Substitutions in a minibinder against nuclear receptor 2C2-associated protein

The target is nuclear receptor 2C2-associated protein.

Target sequence: MTQSLVCPETVSRVSSVLNRNSRQFGKKHLFDQDEETCWNSDQGPSQWVSLEFPQCVQITQLQVQFQGGFSSRHSRLEGSRGGEALSKIIDFYPEDTNALQTFSIPTMEVDRLKLTFEDTTDFFGRVVIYHLRVLGEKAG

Starting binder: GDELKELVEKVVKKEEETLKRVLERIFQRADPSLRKKLEAILESDVEEAFEKIEELQELDDIDDVLEVAREIHDLIIKMRVEARREIKESRRQ

Predicted complex (target, then binder):
């Protein structure tokens, strides 16, 4: 059964947070289902989100909702399992809009993911993400 | 010269689109009475942002263009924070 795979035991990290203000703009807002909160990165040439799942999962889909004006024209998803080095899964190319956007992933099993957002639409390299969803099935 | 003019046109277009998309999301999430309140709260920052977008067209130095663009972005962040606070406050009633 396809479901959201990020859970309380998932360890997440982000590249940066605007003014280091994690309460207002931090990584938890990627997954809190609150329409009014977001991860707001600081400036930089690229931004990233990493996820470590408590067990292997089978991923099939990403959903990302940016704030239009603060998105990425070229993004990539990397993953691994069992302590192996990250390797590329897909490149994807979001549109610069407010919409929740869906990207299909070849079904694969991972326990770590990293999303890297490049070619940002903001001149200063900031990204703003209201929701990040990793969909698929829990292994076993 | 002509290269700076082309850059300024691109920056102006980008800042206008960004501001419009930010405001679109803010107001899309508000009921009619909250929209009226948000309009009042954000009015001066929206006006200032559009004035700074107009100012970009008069600039002849790349460093000045980037400085004004950063000021517009600071106003946009301020608007998003103010709107979020007001939307959340209205839902706690």
């Amino acid at each position: 059964m396809t479901q959201s795979l990020v859970c309380p035991e998932t360890v997440s990290r982000v590249s940066s947070v605007l003014n280091r203000n994690s309460r207002q703009f931090g990584k938890k807002h990627l997954f809190d289902q609150d329409e009014e909160t977001c991860w707001n990165s600081d400036q930089g040439p690229s931004q990233w989100v990493s996820l470590e799942f408590p067990q292997c999962v089978q991923i099939t889909q990403l959903q990302v909702q940016f704030q239009g004006g603060f998105s990425s024209r070229h993004s990539r998803l990397e993953g691994s399992r069992g302590g192996e080095a990250l390797s590329k899964i897909i490149d994807f190319y979001p549109e610069d809009t407010n919409a929740l956007q869906t990207f299909s992933i070849p079904t694969m099993e991972v326990d770590r993911l990293k999303l890297t957002f490049e070619d940002t639409t903001d001149f200063f390299g900031r990204v703003v993400i209201y929701h990040l969803r990793v969909l698929g099935e829990k292994a076993g | 010269g002509d290269e700076l003019k082309e850059l300024v046109e691109k920056v102006v277009k980008k800042e206008e689109e960004t501001l419009k998309r930010v405001l679109e999301r803010i107001f899309q999430r508000a009921d009619p009475s909250l929209r009226k309140k948000l309009e009042a709260i954000l009015e001066s920052d929206v006006e200032e942002a559009f004035e700074k977008i107009e100012e970009l067209q008069e600039l002849d130095d790349i460093d000045d263009v980037l400085e004004v663009a950063r000021e517009i972005h600071d106003l946009i962040i301020k608007m998003r924070v103010e709107a979020r606070r007001e939307i959340k406050e209205s839902r706690r009633q």

All structures and outcomes here are computed rather than measured, with each effect judged by comparing predicted interfaces.

Step 1. Entry for the R25L+R29H variant of the starting binder. Predicted verdict: a greatly impaired binder. Both arginines sit on helix 1, where R25 forms a salt bridge with target E35 and hydrogen-bonds to its backbone, and R29 pairs with target E35 and E36. L25 keeps only the packing against target N98 and Y130, and H29 finds no lasting partner. Losing positive charge beside this acidic loop is the likely cost.

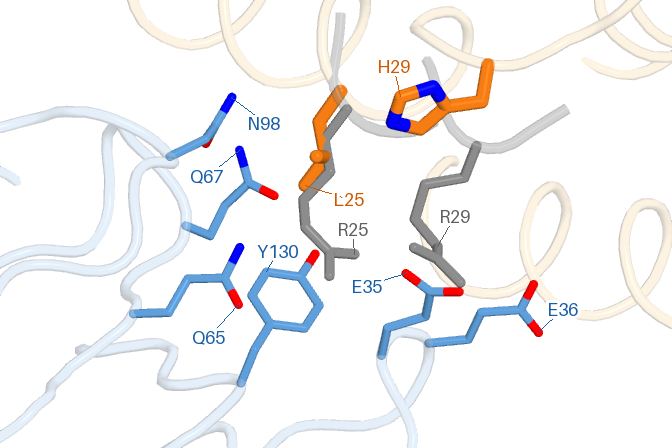
R25L+R29H near target E35, E36, N98 and Y130, with old side chains gray, new ones orange and target residues blue. These views use one predicted model apiece and draw its polar contacts as dashes; the description keeps to bonds found in a majority of the models.

Step 2. The predicted binding outcome for E15N+V22P, against the starting design as incumbent, is a large loss. Binder E15 only grazes target F123, while V22 rests on target Q67. The variant cannot be placed reliably, so its contacts are unknown. Proline lacks the backbone NH that a helix needs and may disrupt helix 1.

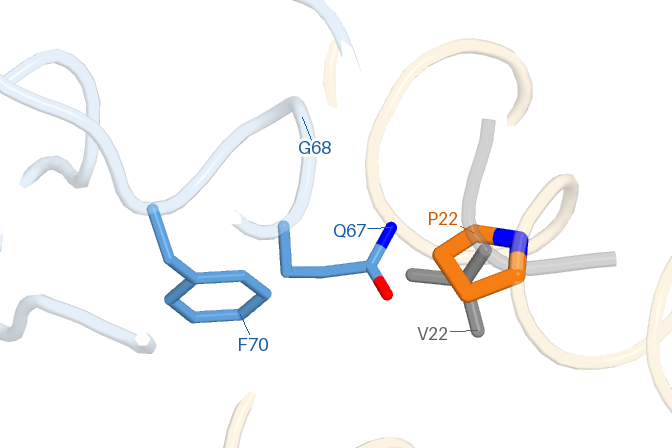
V22P with target Q67, G68 and F70.

Step 3. Adding E24Y+A69F+R84Y+K88Q should leave binding about the same. On helix 3, F69 reaches target F123 as well as F124. Y84 trades a hydrogen bond to the target Q24 backbone for one to Y130, and Q88 turns the salt bridge with target D34 into a hydrogen bond. Binder position 24 stays peripheral. These exchanges may be individually small or may cancel, and none is kept.

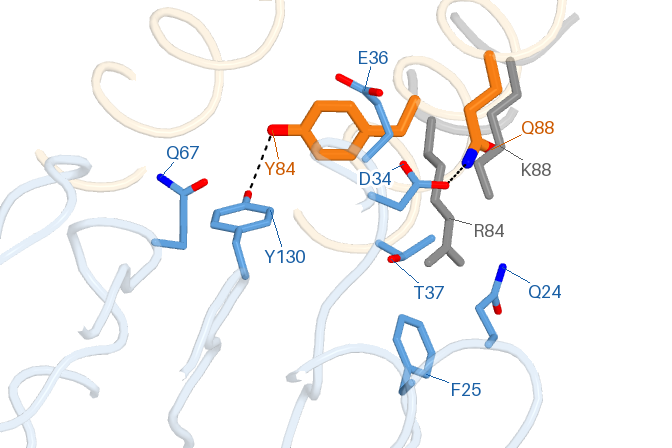
R84Y+K88Q with target Q24, D34, E36 and Y130.

Step 4. Entry for R25W+R29Y+H73V+V81L. Predicted verdict: a much poorer binder. W25 still lies against target N98 and Y130, and Y29 hydrogen-bonds to target E35, but neither neutral ring can replace a salt bridge. V73 meets target F70 and R126, and L81 stays on target F25. As in step 1, the missing arginines are the likeliest cause.

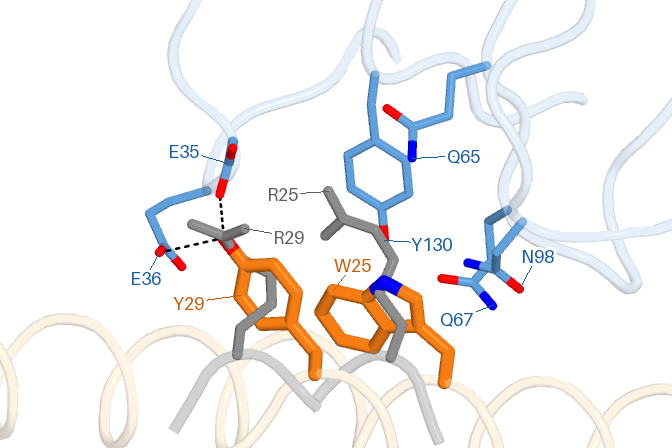
R25W+R29Y with target E35, E36, N98 and Y130.

Step 5. The predicted outcome for R21L+H73V, relative to the incumbent, is a gain. L21 keeps its backbone hydrogen bonds to target Q67 and N98 and its contact with G68, while releasing D96 and T97. V73 gives up histidine's hydrogen bond to target D122 and nestles against F70 and F124. Binder D74 also gains a salt bridge with target R126. Valine plausibly suits the aromatic patch, though neither substitution is tested alone. Both carry forward in the new incumbent.

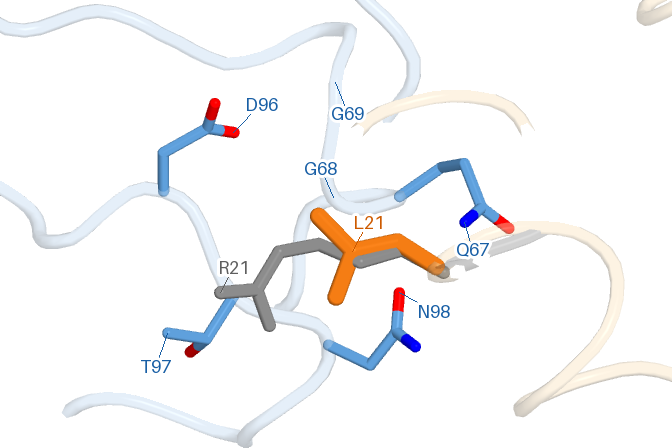
R21L with target Q67, G68, D96 and N98.

Step 6. Adding K14N+E15K+R70M+V81N should make binding weaker. The shorter N14 still bonds to the backbone of target T121 but no longer to G69, and N81 largely withdraws from target Q24 and F25. M70 stays on target F124 without arginine's hydrogen bond to Q43. A new salt bridge from K15 to target D122 apparently fails to compensate.

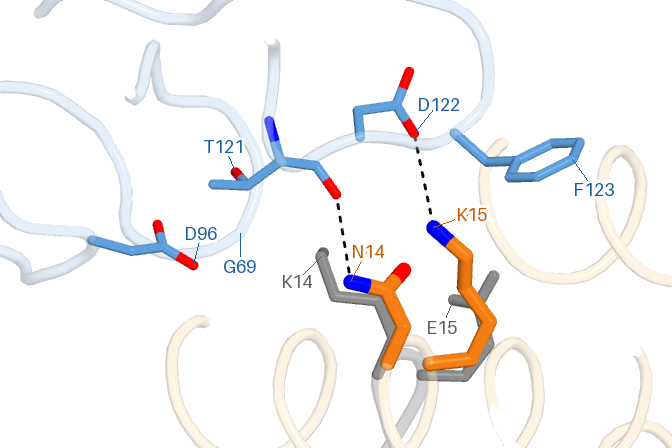
K14N+E15K with target G69, T121, D122 and F123.

Step 7. Entry for R29A+L66E+V81T+K88F. Predicted verdict: a severely impaired binder. A29 loses the salt bridges to target E35 and E36, and F88 loses the one to target D34. T81 only brushes target Q24 and F25, and binder position 66 remains marginal. Reduced pairing with the acidic loop probably matters, although polar residues at binder position 81 have now accompanied two losses.

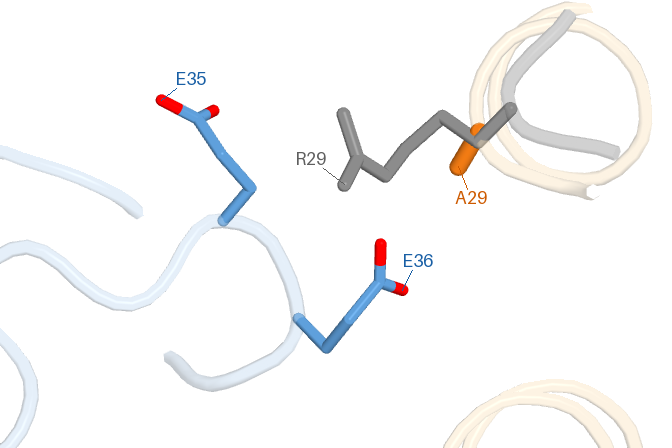
R29A with target E35 and E36.

Step 8. For R25E+D74E+I76T+R91E, the computed outcome against the incumbent is a large loss. E25 and E91 forfeit salt bridges to target E35 and E36, respectively, and bring negative charge toward an already acidic surface. E74 swaps the pairing with target R126 for a hydrogen bond to N19, and T76 leaves target F70. Charge reversal is a plausible main cause, compounded by lost packing.

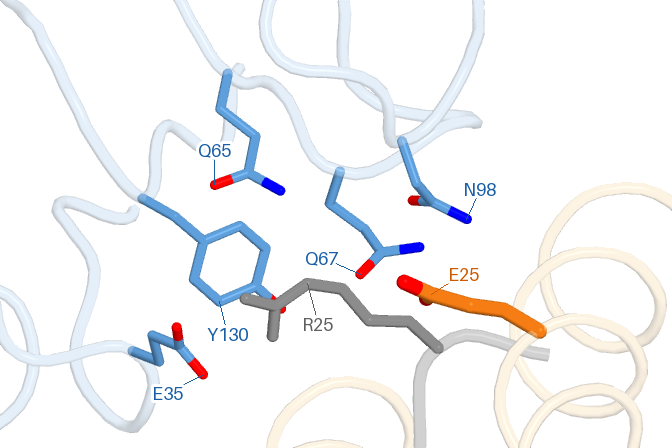
R25E with target E35, N98 and Y130.

Step 9. Adding V11I+Q28D+S44D+K88L should make little difference to binding. I11 covers target F123 as valine does, and binder positions 28 and 44 stay off the interface. L88 loses the salt bridge to target D34, but binder R91 switches from target E36 to D34, which may explain why the lysine seems dispensable here. The incumbent stays.

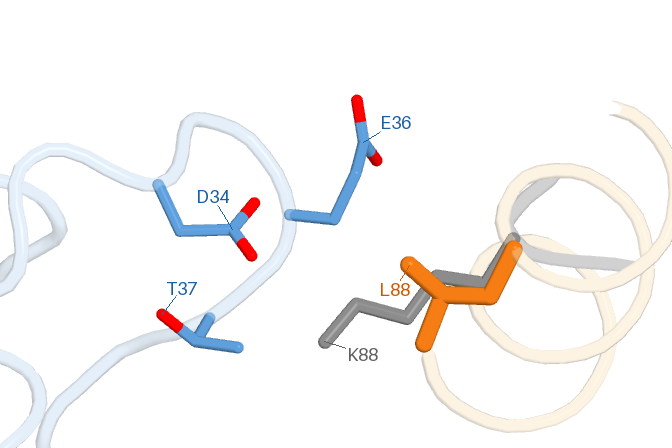
K88L with target D34, E36 and T37.

Step 10. Entry for K10L+A69S. Predicted verdict: an equivalent binder. Position 10 only skims target F123 with either side chain, and S69 touches target F124 much as alanine does. Binder V73 loses its contact with that ring at no evident cost. Neither substitution is retained.

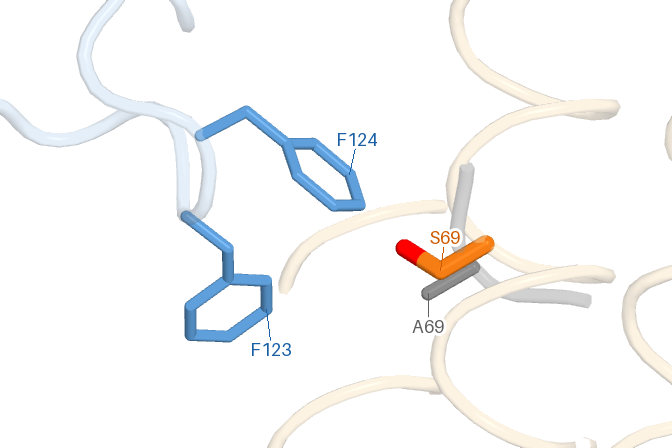
A69S with target F123 and F124.

Step 11. The predicted outcome for E24A+V73Y, compared with the incumbent, is a wash. Y73 keeps target F70, exchanges F124 for R126 and hydrogen-bonds to N40, while binder D74 loses its salt bridge to target R126. A24 remains at the fringe. The gains and losses may balance, and the incumbent is unchanged.

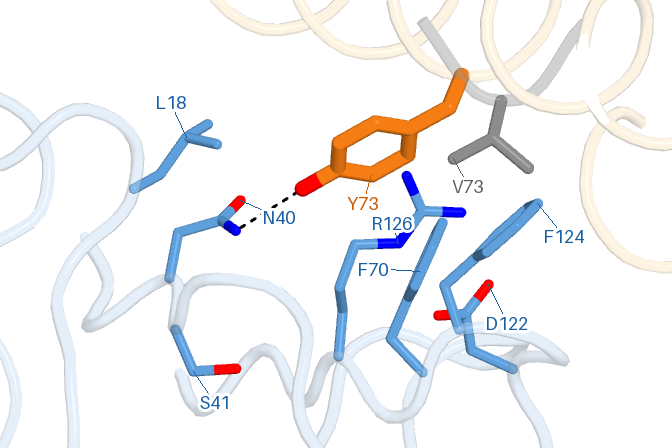
V73Y with target N40, F70, F124 and R126.

Step 12. Adding A69L+R70M+D74E+R80S should make binding tighter. L69 spans target F123 and F124. M70 stays on target F124, giving up a hydrogen bond to Q43 but removing a positive charge near target R126. E74 loses the salt bridge to that arginine, and S80 lets go of target N40 and V128. Elsewhere, binder L66 gains target F123, I77 gains target F70, and R25 pairs with target E36 too.

Better nonpolar coverage and less repulsion may outweigh the lost polar bonds. No single substitution earns the credit, and R70M also appears in the losing step 6. All four carry forward.

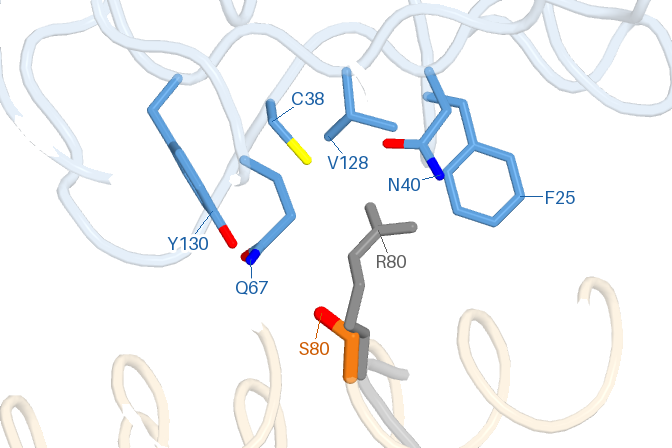
R80S with target N40, Q67, V128 and Y130.

Step 13. Entry for L21Y+R29M+I76Y+I77Y. Predicted verdict: a far weaker binder than the new incumbent. Y21 loses the backbone hydrogen bonds to target Q67 and N98, and M29 loses the salt bridge to target E36. Y76 stays on target F70, but Y77 moves to target C38. The bulky rings may prevent close seating of the helices, adding to the cost of the lost charge.

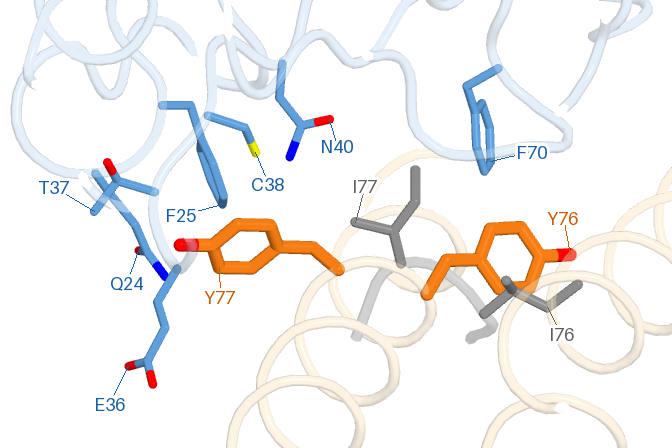
I76Y+I77Y with target F25, C38, N40 and F70.

Step 14. The predicted outcome for T18V+R25H+I77P+R84H is a large loss against the incumbent. The original T18 and I77 both touch target F70, while R25 and R84 engage the acidic loop. No dependable binding pose emerges, so new contacts cannot explain the result. A proline within helix 3 and the removal of binder R25 are both reasonable suspects.

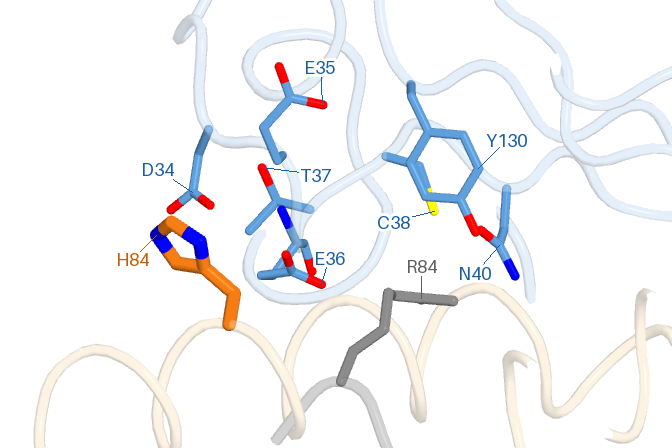
R84H, with the variant overlaid on the earlier design's pose, near target E35, E36 and Y130.

Step 15. Adding L21I+V22N+E24K+R29E should make binding much weaker. E29 puts a negative charge beside target E36, and binder R25 loses its bonds to target E35. I21 drops the backbone hydrogen bonds to target Q67 and N98, and K24 has no stable partner. N22 adds hydrogen bonds to target Q67 and G68, apparently too little to offset the repulsion and lost anchoring.

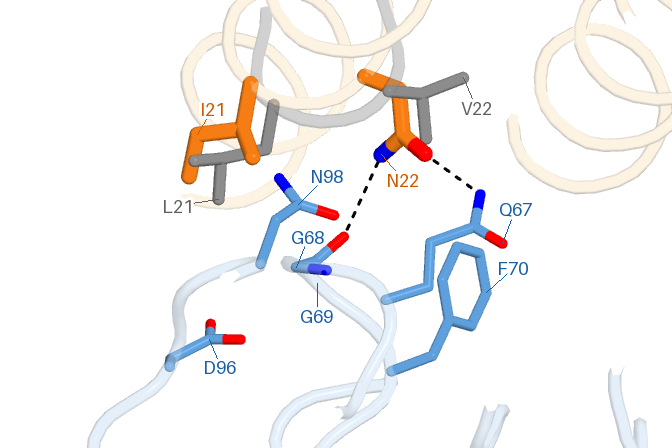
L21I+V22N with target Q67, G68 and N98.

Step 16. Entry for E24N+R25L+L69F+R84D. Predicted verdict: a greatly impaired binder. L25 leaves the acidic loop for target T97, and D84 sits near the like-charged target E35. The whole binder shifts, with K14 and T18 losing target G69, F69 lying on target F124 and R126, and N24 out of contact. Removing both arginines probably unseats it.

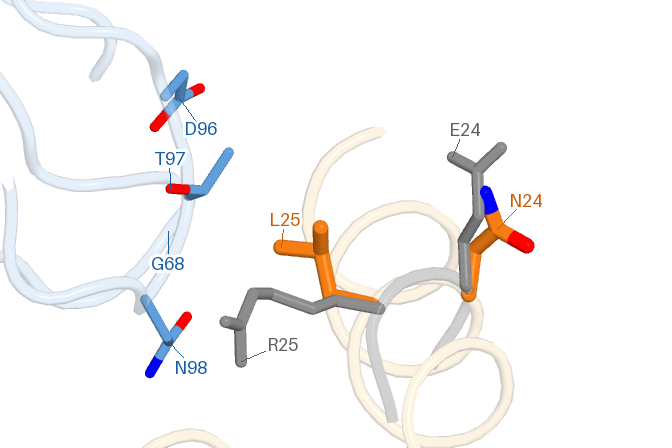
E24N+R25L, with the old binder overlaid on the new pose, near target D96, T97 and N98.

Step 17. For D2E+F27Y+L66I+S90A, the computed outcome against the incumbent is a wash. Binder positions 2, 27 and 90 make no persistent target contact before or after, and I66 moves from target F123 to F124. Mild changes, mostly away from the interface, seem to be tolerated. None is kept.

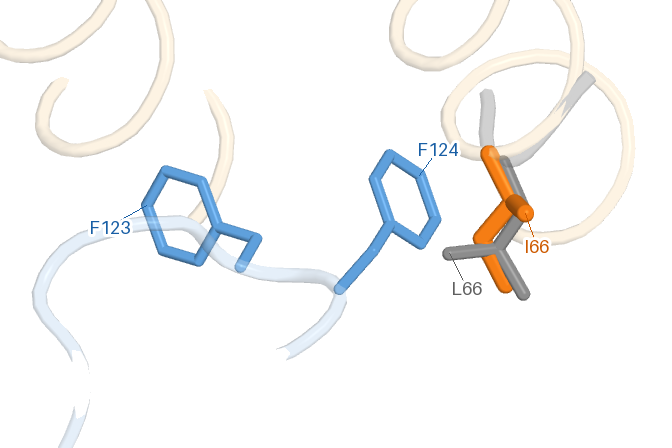
L66I with target F123 and F124.

Step 18. Adding V22E+M70I+I76A+K88E is expected to weaken binding greatly. In the incumbent, these positions contact target Q67, F124, F70 and D34, respectively. The variant's placement is too uncertain to read contacts from. Possible causes are a charge buried at binder position 22, lost packing at 76 and repulsion between E88 and the target's acidic loop.

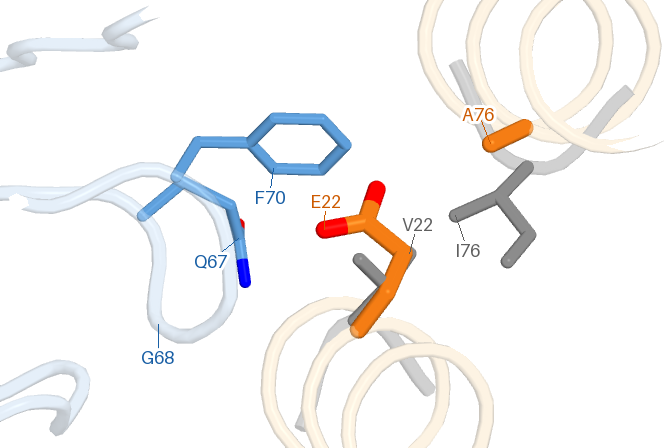
V22E+I76A, with the variant overlaid on the earlier design's pose, near target Q67, G68 and F70.

Step 19. Entry for R25M+L66H. Predicted verdict: an impaired binder. M25 preserves the packing against target N98 and Y130 but cannot form salt bridges with E35 and E36. Binder R29 and R91 pick up bonds to target E35, perhaps softening the loss. H66 moves to target F124, as I66 does harmlessly in step 17, which suggests that the missing arginine is the larger problem.

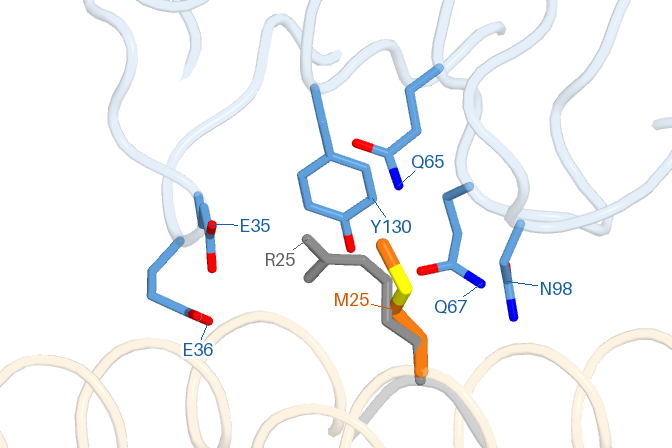
R25M with target E35, E36, N98 and Y130.

The best design is the incumbent from step 12, carrying R21L+A69L+R70M+H73V+D74E+R80S. It is predicted to bind better than the start, and its interface is modelled with confidence.

Final binder: GDELKELVEKVVKKEEETLKLVLERIFQRADPSLRKKLEAILESDVEEAFEKIEELQELDDIDDVLEVLMEIVELIIKMSVEARREIKESRRQ

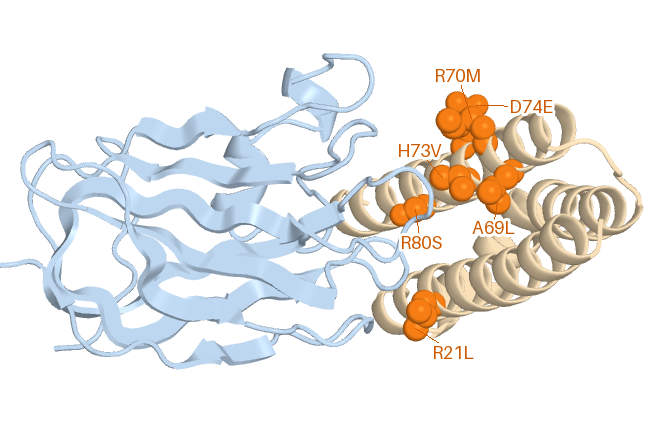
The final complex, with the target pale blue, the binder pale orange and side chains that differ from the start as orange spheres.

The predictions favor positive charge facing the target's D34, E35 and E36, above all arginine at binder positions 25 and 29. Every variant replacing either fares worse, though always alongside other substitutions. Binder R84, K88 and R91 support the same loop. Neutral residues at 84 and 88 can be tolerated, whereas acids at any of the three appear only in large losses.

Against target F70, F123 and F124, the predictions favor moderately sized nonpolar side chains, as in binder V11, L66, L69, M70, V73, I76 and I77, with V81 on target F25. They also favor helix 1 lying close along target Q67 to G69, through binder K14, T18, L21 and V22. The things to avoid, each inferred from combined substitutions, are acids near the acidic loop, prolines within the contacting helices, several bulky rings at closely packed positions, small or polar replacements for binder I76, and polar ones for V81.